Engineer: A lone histidine sits among acidic residues on a helix of this site, which belongs to a DUF6894 domain-containing protein from Hyphomicrobiales. The binder is an antibody Fv.

Target sequence: MPKYRFTTDDGKKVDRGDNPLDFADDKAATDAAQEALADMVHEVLPNGNSVDLTADVEDIAGKKIYHASLKFRGETADEGRARAAQLDAEADAAVDAVAKALDPDRNKTPN

Starting design: VH: QVQLVQSGAEVKKPGASVKVSCKAFGYTFLGIYIHWVRQAPGQGLEWVGWINANLGTTNYAQKFQGRVTMTRDTSISTAYMELSRLRSDDTAVYYCARSRLIRKIIRIWGQGTMVTVSS VL: DIQMTQSPSSVSASVGDRVTIACRASESVGDQLNWYQQRPGKAPQLLIYWADRLLSGVPSRFSGSGSGTDFTLTINSLQPEDFATYYCQQDYSDSVTFGGGTKLEIK

How do they meet?

Analyst: I use H: and L: for the heavy and light chains, each numbered sequentially, and no prefix for the target. That histidine, His42, shares its helix with Glu35, Asp39 and Glu43, which face arginines from CDR-H3. The same loop reaches a nonpolar patch around Phe6 and Ala36, while the light chain meets Lys13, Asp15 and the end of the helix. However plausible they seem, all these structures and binding effects are computed, not measured.

Engineer: What does the first swap, L:D31G, do?

Analyst: It is predicted to be tolerated, so the start remains the incumbent, our best design so far. L:Asp31 in CDR-L1 forms a salt bridge with Lys13, whereas glycine makes no lasting contact. That charge pair apparently adds little here.

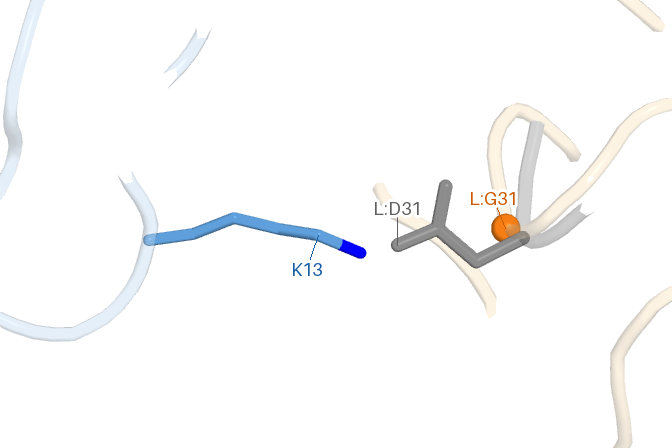
L:D31G beside Lys13, with the old side chain gray, the new residue orange and the target blue. The close-ups each come from a single predicted structure, whose polar contacts are dashed; the text counts only contacts that most of the models share.

Engineer: And H:R107L with L:Y49L?

Analyst: The predicted effect is neutral, and neither is kept. Leucine at H:107 in CDR-H3 still rests against His42 but cannot pair with Asp39 as arginine does. In the framework, L:Tyr49 lies against Glu43, which leucine only grazes. Those interactions look dispensable in this setting.

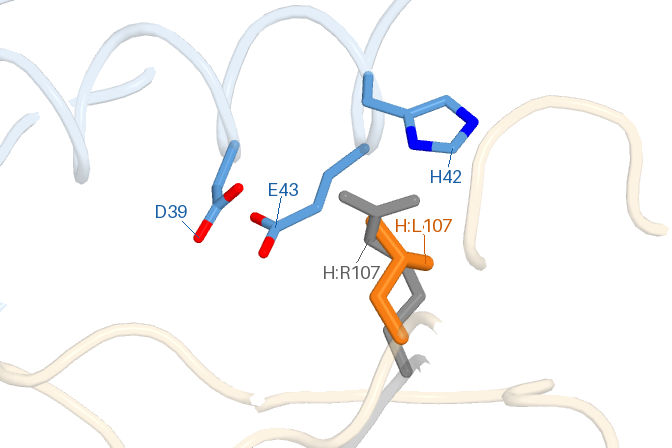
H:R107L with Asp39, His42 and Glu43.

Engineer: What about H:R98H plus L:L55R?

Analyst: That step is predicted to be damaging. In the incumbent, H:Arg98 of CDR-H3 pairs with Asp39, and L:Leu55 of CDR-L2 leans on Glu43. Histidine is shorter and mostly uncharged, so it may lose the pairing, but the variant has no reliable placement and neither swap can be singled out.

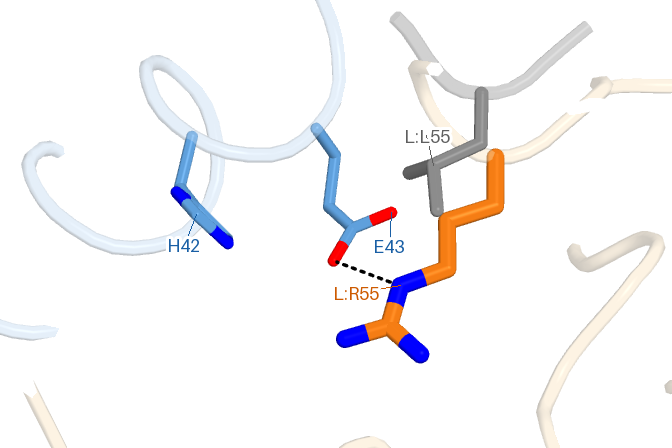
L:L55R near His42 and Glu43.

Engineer: How do H:I102L and H:R103I fare together?

Analyst: They are expected to reduce affinity. Within CDR-H3, H:Ile102 fits against Phe6 and Ala36, while H:Arg103 hydrogen-bonds to Thr8, touches Met40 and forms salt bridges with Asp10 and Glu43. Isoleucine cannot supply that polar network, though the new binding geometry is too uncertain to confirm this as the cause.

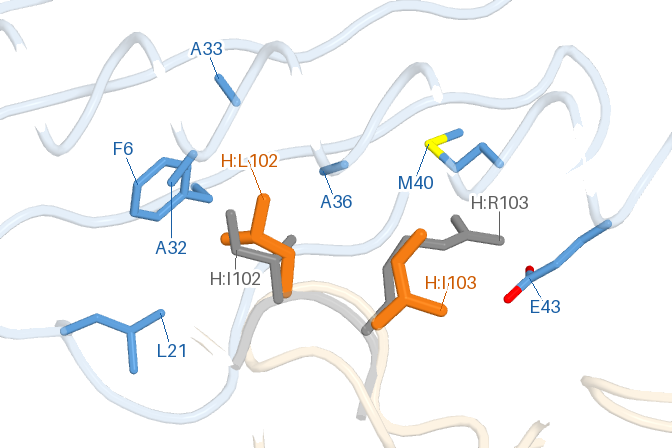
H:I102L and H:R103I among Phe6, Ala36, Met40 and Glu43.

Engineer: Suppose we combine H:N54W, H:I102M and L:R53Y.

Analyst: The predicted effect is negative. H:Asn54 in CDR-H2 only brushes Asp22 and Phe23, H:Ile102 occupies the nonpolar patch, and L:Arg53 in CDR-L2 pairs with Asp10 and lies along Lys12. Bulk, shape and charge all change at once, and no dependable structure shows which matters.

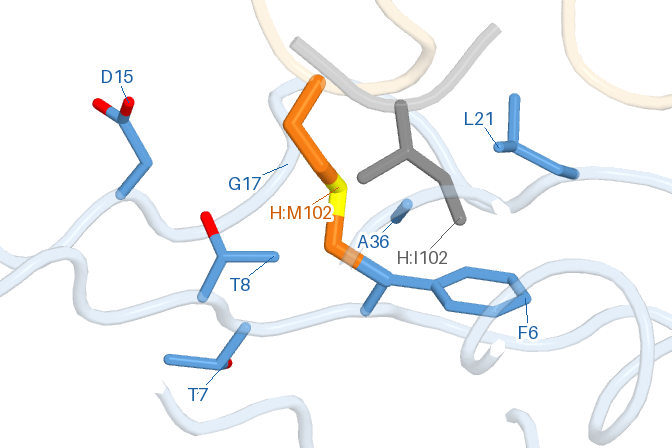
H:I102M with Phe6, Thr8, Leu21 and Ala36.

Engineer: What follows from H:I102Y and L:Y49H?

Analyst: Affinity is expected to fall. Tyrosine may be too large for isoleucine's place by Phe6 and Ala36, and histidine offers Glu43 a smaller ring. Both ideas are conjecture, since this Fv cannot be placed with confidence.

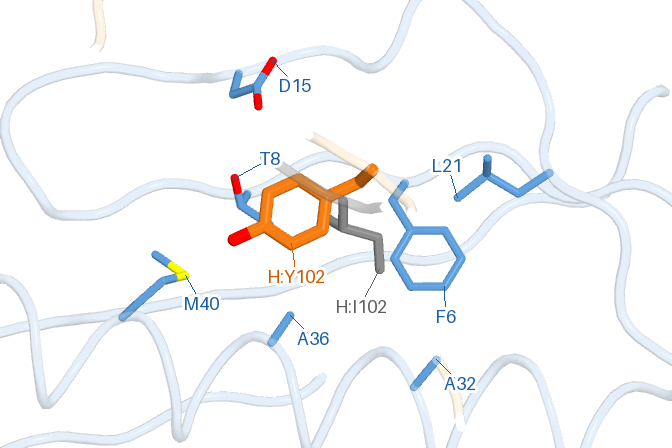
H:I102Y with Phe6, Leu21, Ala36 and Met40.

Engineer: And the set H:L30T, H:R100G and L:W50A?

Analyst: It is predicted to be damaging. H:Leu30 in CDR-H1 hardly reaches Glu35, but H:Arg100 in CDR-H3 pairs with Glu35 and Asp39, and L:Trp50 in CDR-L2 covers Lys13 and Asp15. Much side-chain surface disappears, yet the resulting complex is uncertain, so the outcome speaks only for the combination.

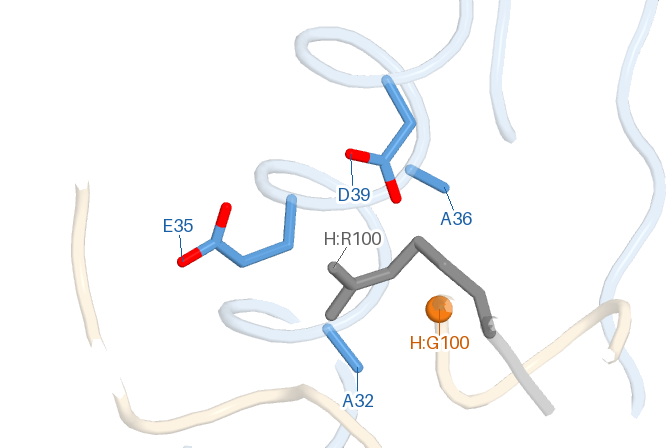
H:R100G opposite Ala32, Glu35, Ala36 and Asp39.

Engineer: What about tyrosines in CDR-L2, L:R53Y and L:L55Y?

Analyst: Their predicted effect is negative, leaving the start as incumbent. One removes the charge facing Asp10, and the other puts a larger ring where leucine meets Glu43. Crowding is possible, but there is no trustworthy pose to show it.

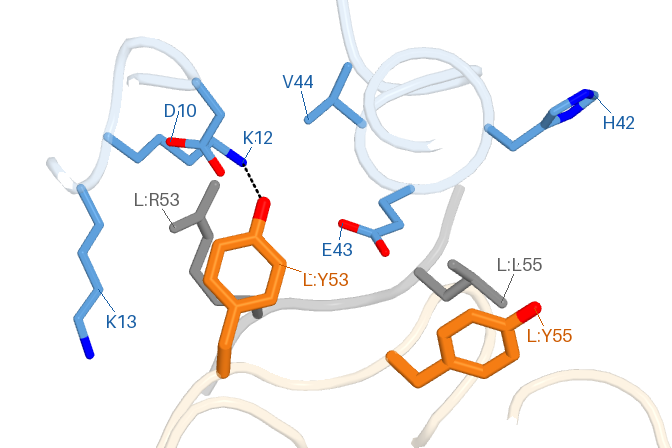
L:R53Y and L:L55Y with Asp10, Lys12, Glu43 and Val44.

Engineer: How does the step with H:N54K, H:R100N and H:I102M compare?

Analyst: It is expected to reduce affinity. Lysine adds charge near Asp22, asparagine cannot reproduce the salt bridges to Glu35 and Asp39, and flexible methionine replaces a branched side chain beside Phe6. The new contacts are unresolved, and so is the cause.

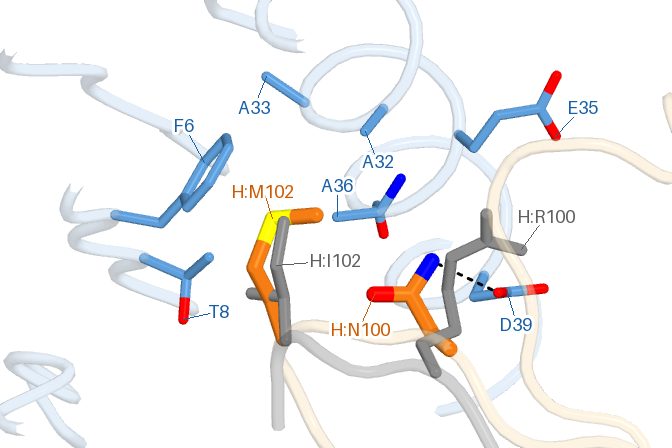
H:I102M and H:R100N with Phe6, Glu35, Ala36 and Asp39.

Engineer: What happens with L:W50A and L:R53S?

Analyst: The predicted effect is positive, and this becomes the incumbent. Alanine gives up tryptophan's cover of Lys13 and only skims Asp15, while serine touches Lys13 in place of arginine's Asp10 and Lys12. The Fv shifts: H:Arg100 reaches Met40, H:Arg107 trades Asp39 for Glu43, and L:Asp31 parts from Lys13. Smaller CDR-L2 side chains may let it settle better, though the credit belongs to the pair.

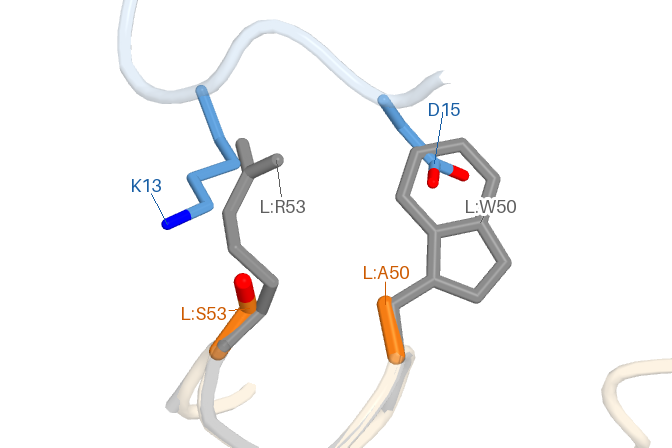
L:R53S and L:W50A near Lys13 and Asp15, with the old binder laid onto the new pose.

Engineer: On that background, what does H:I102L do alone?

Analyst: It is predicted to be damaging. Isoleucine now contacts Phe6, Ala32 and Ala36, and leucine misses Ala32. The pose moves too, with H:Arg100 losing Ala36 and Asp39, although H:Thr28 gains a hydrogen bond to Glu35. Since leucine and isoleucine are isomers, the patch seems sensitive to where the side chain branches.

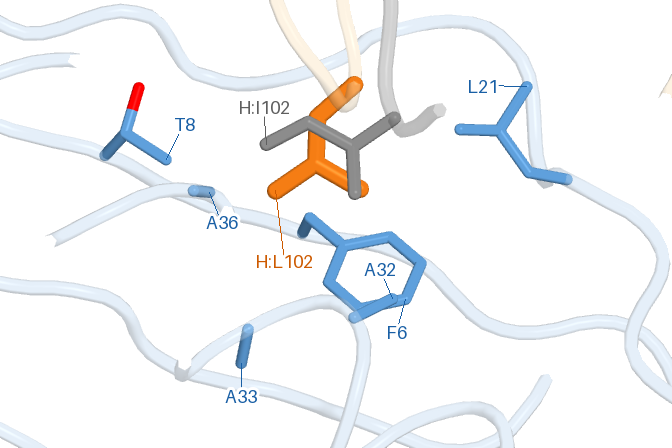
H:I102L among Phe6, Leu21, Ala32 and Ala36.

Engineer: And H:Y27P, in CDR-H1?

Analyst: This swap is expected to enhance affinity and is carried forward. Proline keeps tyrosine's contact with His42 but loses its hydrogen bond to Asp39. Next door, H:Thr28 comes to rest on Ala38 and Asp39. Proline restricts the backbone, which may shape the loop to suit the helix.

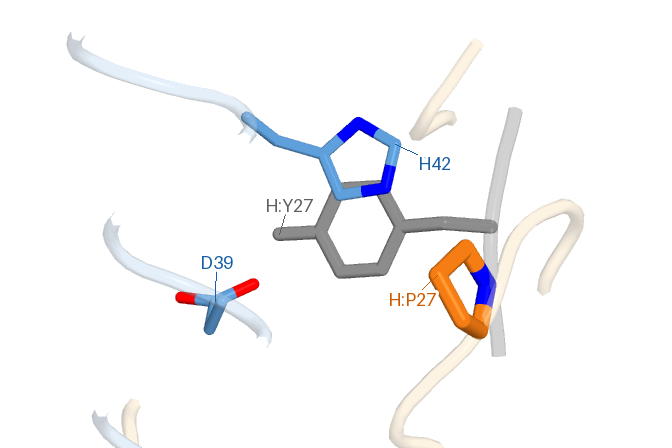
H:Y27P beside Asp39 and His42.

Engineer: What about H:G31Y in the same loop?

Analyst: Its predicted effect is negative, so the incumbent stands. Glycine scarcely meets Glu35, whereas tyrosine lies against both Glu35 and the target's Asp31. However, H:Val2 and H:Pro27 lose His42, and H:Thr28 loses Ala38. Accommodating the ring here seems to cost more than it returns.

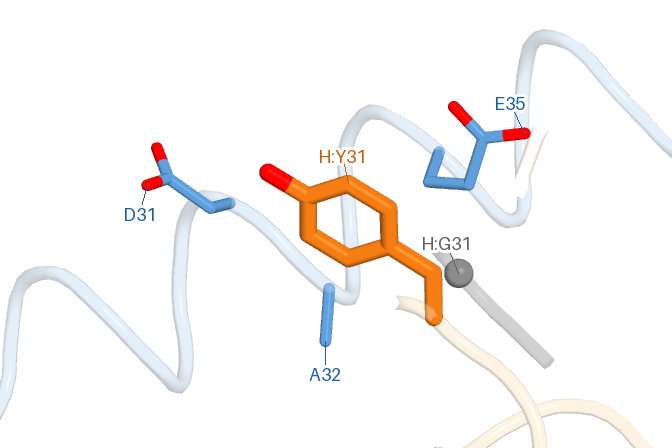
H:G31Y with the target's Asp31, Ala32 and Glu35.

Engineer: How do H:I102M and H:R103H turn out?

Analyst: They are expected to reduce affinity sharply. In this incumbent, H:Ile102 sits against Phe6, Ala32 and Ala36, while H:Arg103 pairs with Asp15 and touches Gly17. The variant has no convincing placement, perhaps because nonpolar fit and charge pairing are disturbed together.

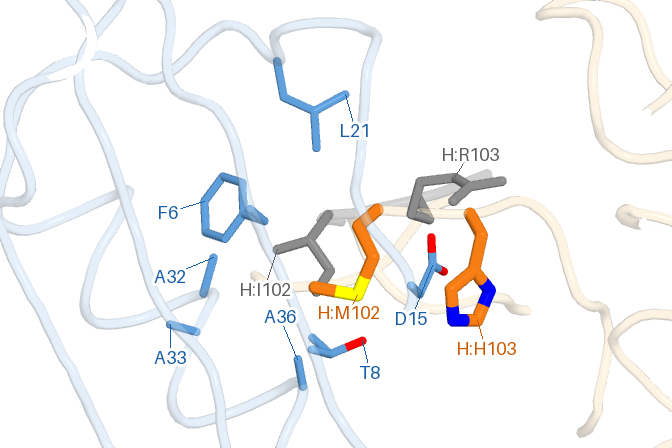
H:I102M and H:R103H with Phe6, Asp15, Ala32 and Ala36.

Engineer: What is the effect of L:Q32K?

Analyst: It is predicted to be damaging. L:Gln32 in CDR-L1 touches Gly17 and hydrogen-bonds to the backbone of Asp18 and Asn19. Lysine instead bonds to the Arg16 backbone and pairs with Asp18, while H:Arg103 loses Gly17 and L:Asp31 loses its backbone hydrogen bond to Asp18. The added salt bridge apparently does not make up for that.

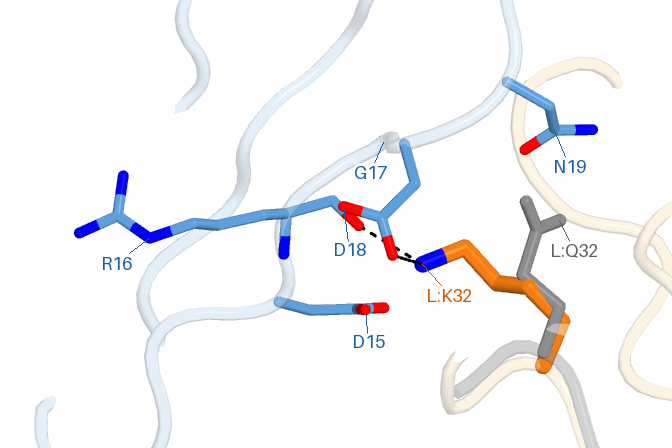
L:Q32K along the stretch from Asp15 to Asn19.

Engineer: And H:G31Y, H:R100G and L:Q32K together?

Analyst: The combination is predicted to be advantageous and becomes the incumbent. Glycine at H:100 gives up arginine's packing on the helix and its salt bridges to Asp39 and Glu43. In a shifted pose, H:Tyr31 spreads over Ala28, Asp31, Ala32 and Glu35, and L:Lys32 pairs with Asp15 in place of glutamine's backbone bonds. H:Arg98 gains Glu35 and H:Arg103 bonds to Thr8, although H:Pro27 loses His42.

The tyrosine and lysine swaps are each unfavorable alone, so removing the long arginine may allow a position that suits both. No variant isolates that contribution.

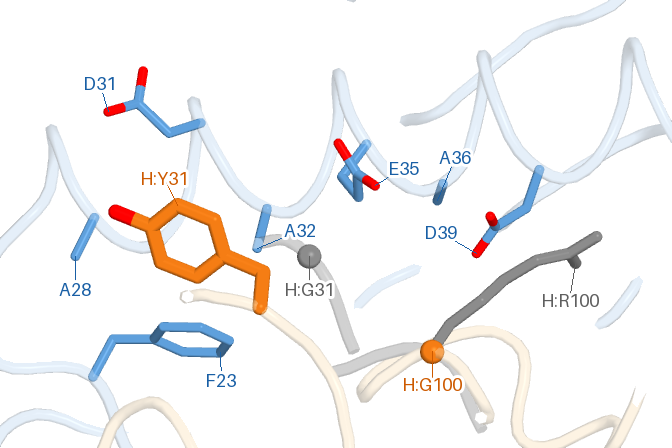
H:G31Y and H:R100G with the target's Ala28, Asp31, Ala32, Glu35 and Asp39.

Engineer: What comes of H:R98N, H:R103A and L:L55K?

Analyst: The predicted effect is strongly negative. H:Arg98 pairs with Glu35 and Asp39, and H:Arg103 with Asp10 and Glu43, but neither replacement holds a stable contact. Lysine at L:55 only grazes Glu43, where leucine sits closely, and H:Ile102 loses Ala36. The missing salt bridges are a likely cause, though the swaps cannot be separated.

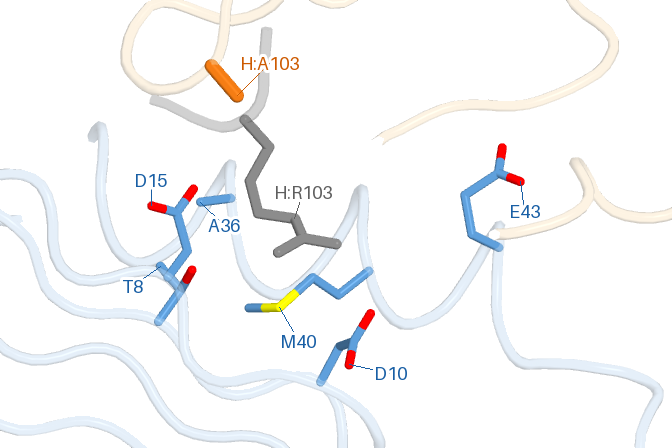
H:R103A with Thr8, Asp10, Met40 and Glu43.

Engineer: Which design ranks highest overall?

Analyst: The one carrying H:Y27P, H:G31Y, H:R100G, L:Q32K, L:W50A and L:R53S. It is predicted to be far better than the start, and its interface is modelled with confidence.

Its sequence: VH: QVQLVQSGAEVKKPGASVKVSCKAFGPTFLYIYIHWVRQAPGQGLEWVGWINANLGTTNYAQKFQGRVTMTRDTSISTAYMELSRLRSDDTAVYYCARSGLIRKIIRIWGQGTMVTVSS VL: DIQMTQSPSSVSASVGDRVTIACRASESVGDKLNWYQQRPGKAPQLLIYAADSLLSGVPSRFSGSGSGTDFTLTINSLQPEDFATYYCQQDYSDSVTFGGGTKLEIK

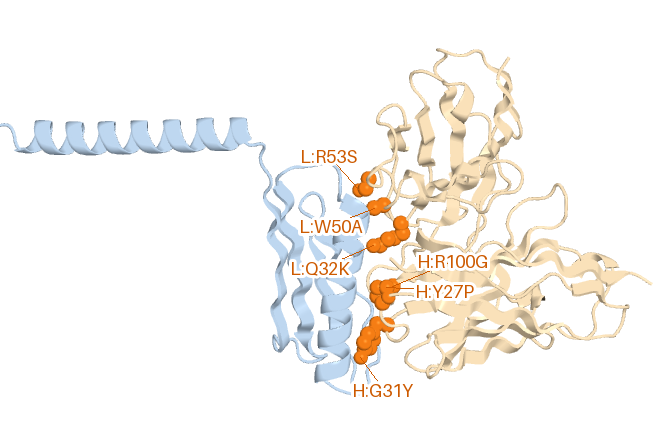
The whole final complex, with the target pale blue, the binder pale orange and side chains that differ from the start as orange spheres.

Engineer: So what does this target want from a binder?

Analyst: The predictions favor a CDR-H3 that combines nonpolar fit with well-placed positive charge. That means isoleucine at H:102 against Phe6, Ala32 and Ala36, arginine at H:98 for Glu35 and Asp39, and arginine at H:103 for Thr8, Asp10 and Glu43. The evidence for those arginines comes from combined swaps. Around them, H:Leu101 meets Phe23, L:Leu55 meets Glu43, and L:Ser56 hydrogen-bonds to the backbone at the helix end.

They also favor proline at H:27, small side chains at L:50 and L:53 together, and tyrosine at H:31 with glycine at H:100 and lysine at L:32 as a set. They argue against adding that tyrosine or lysine alone, stripping the charge from H:98 and H:103, or replacing H:Ile102, even with leucine.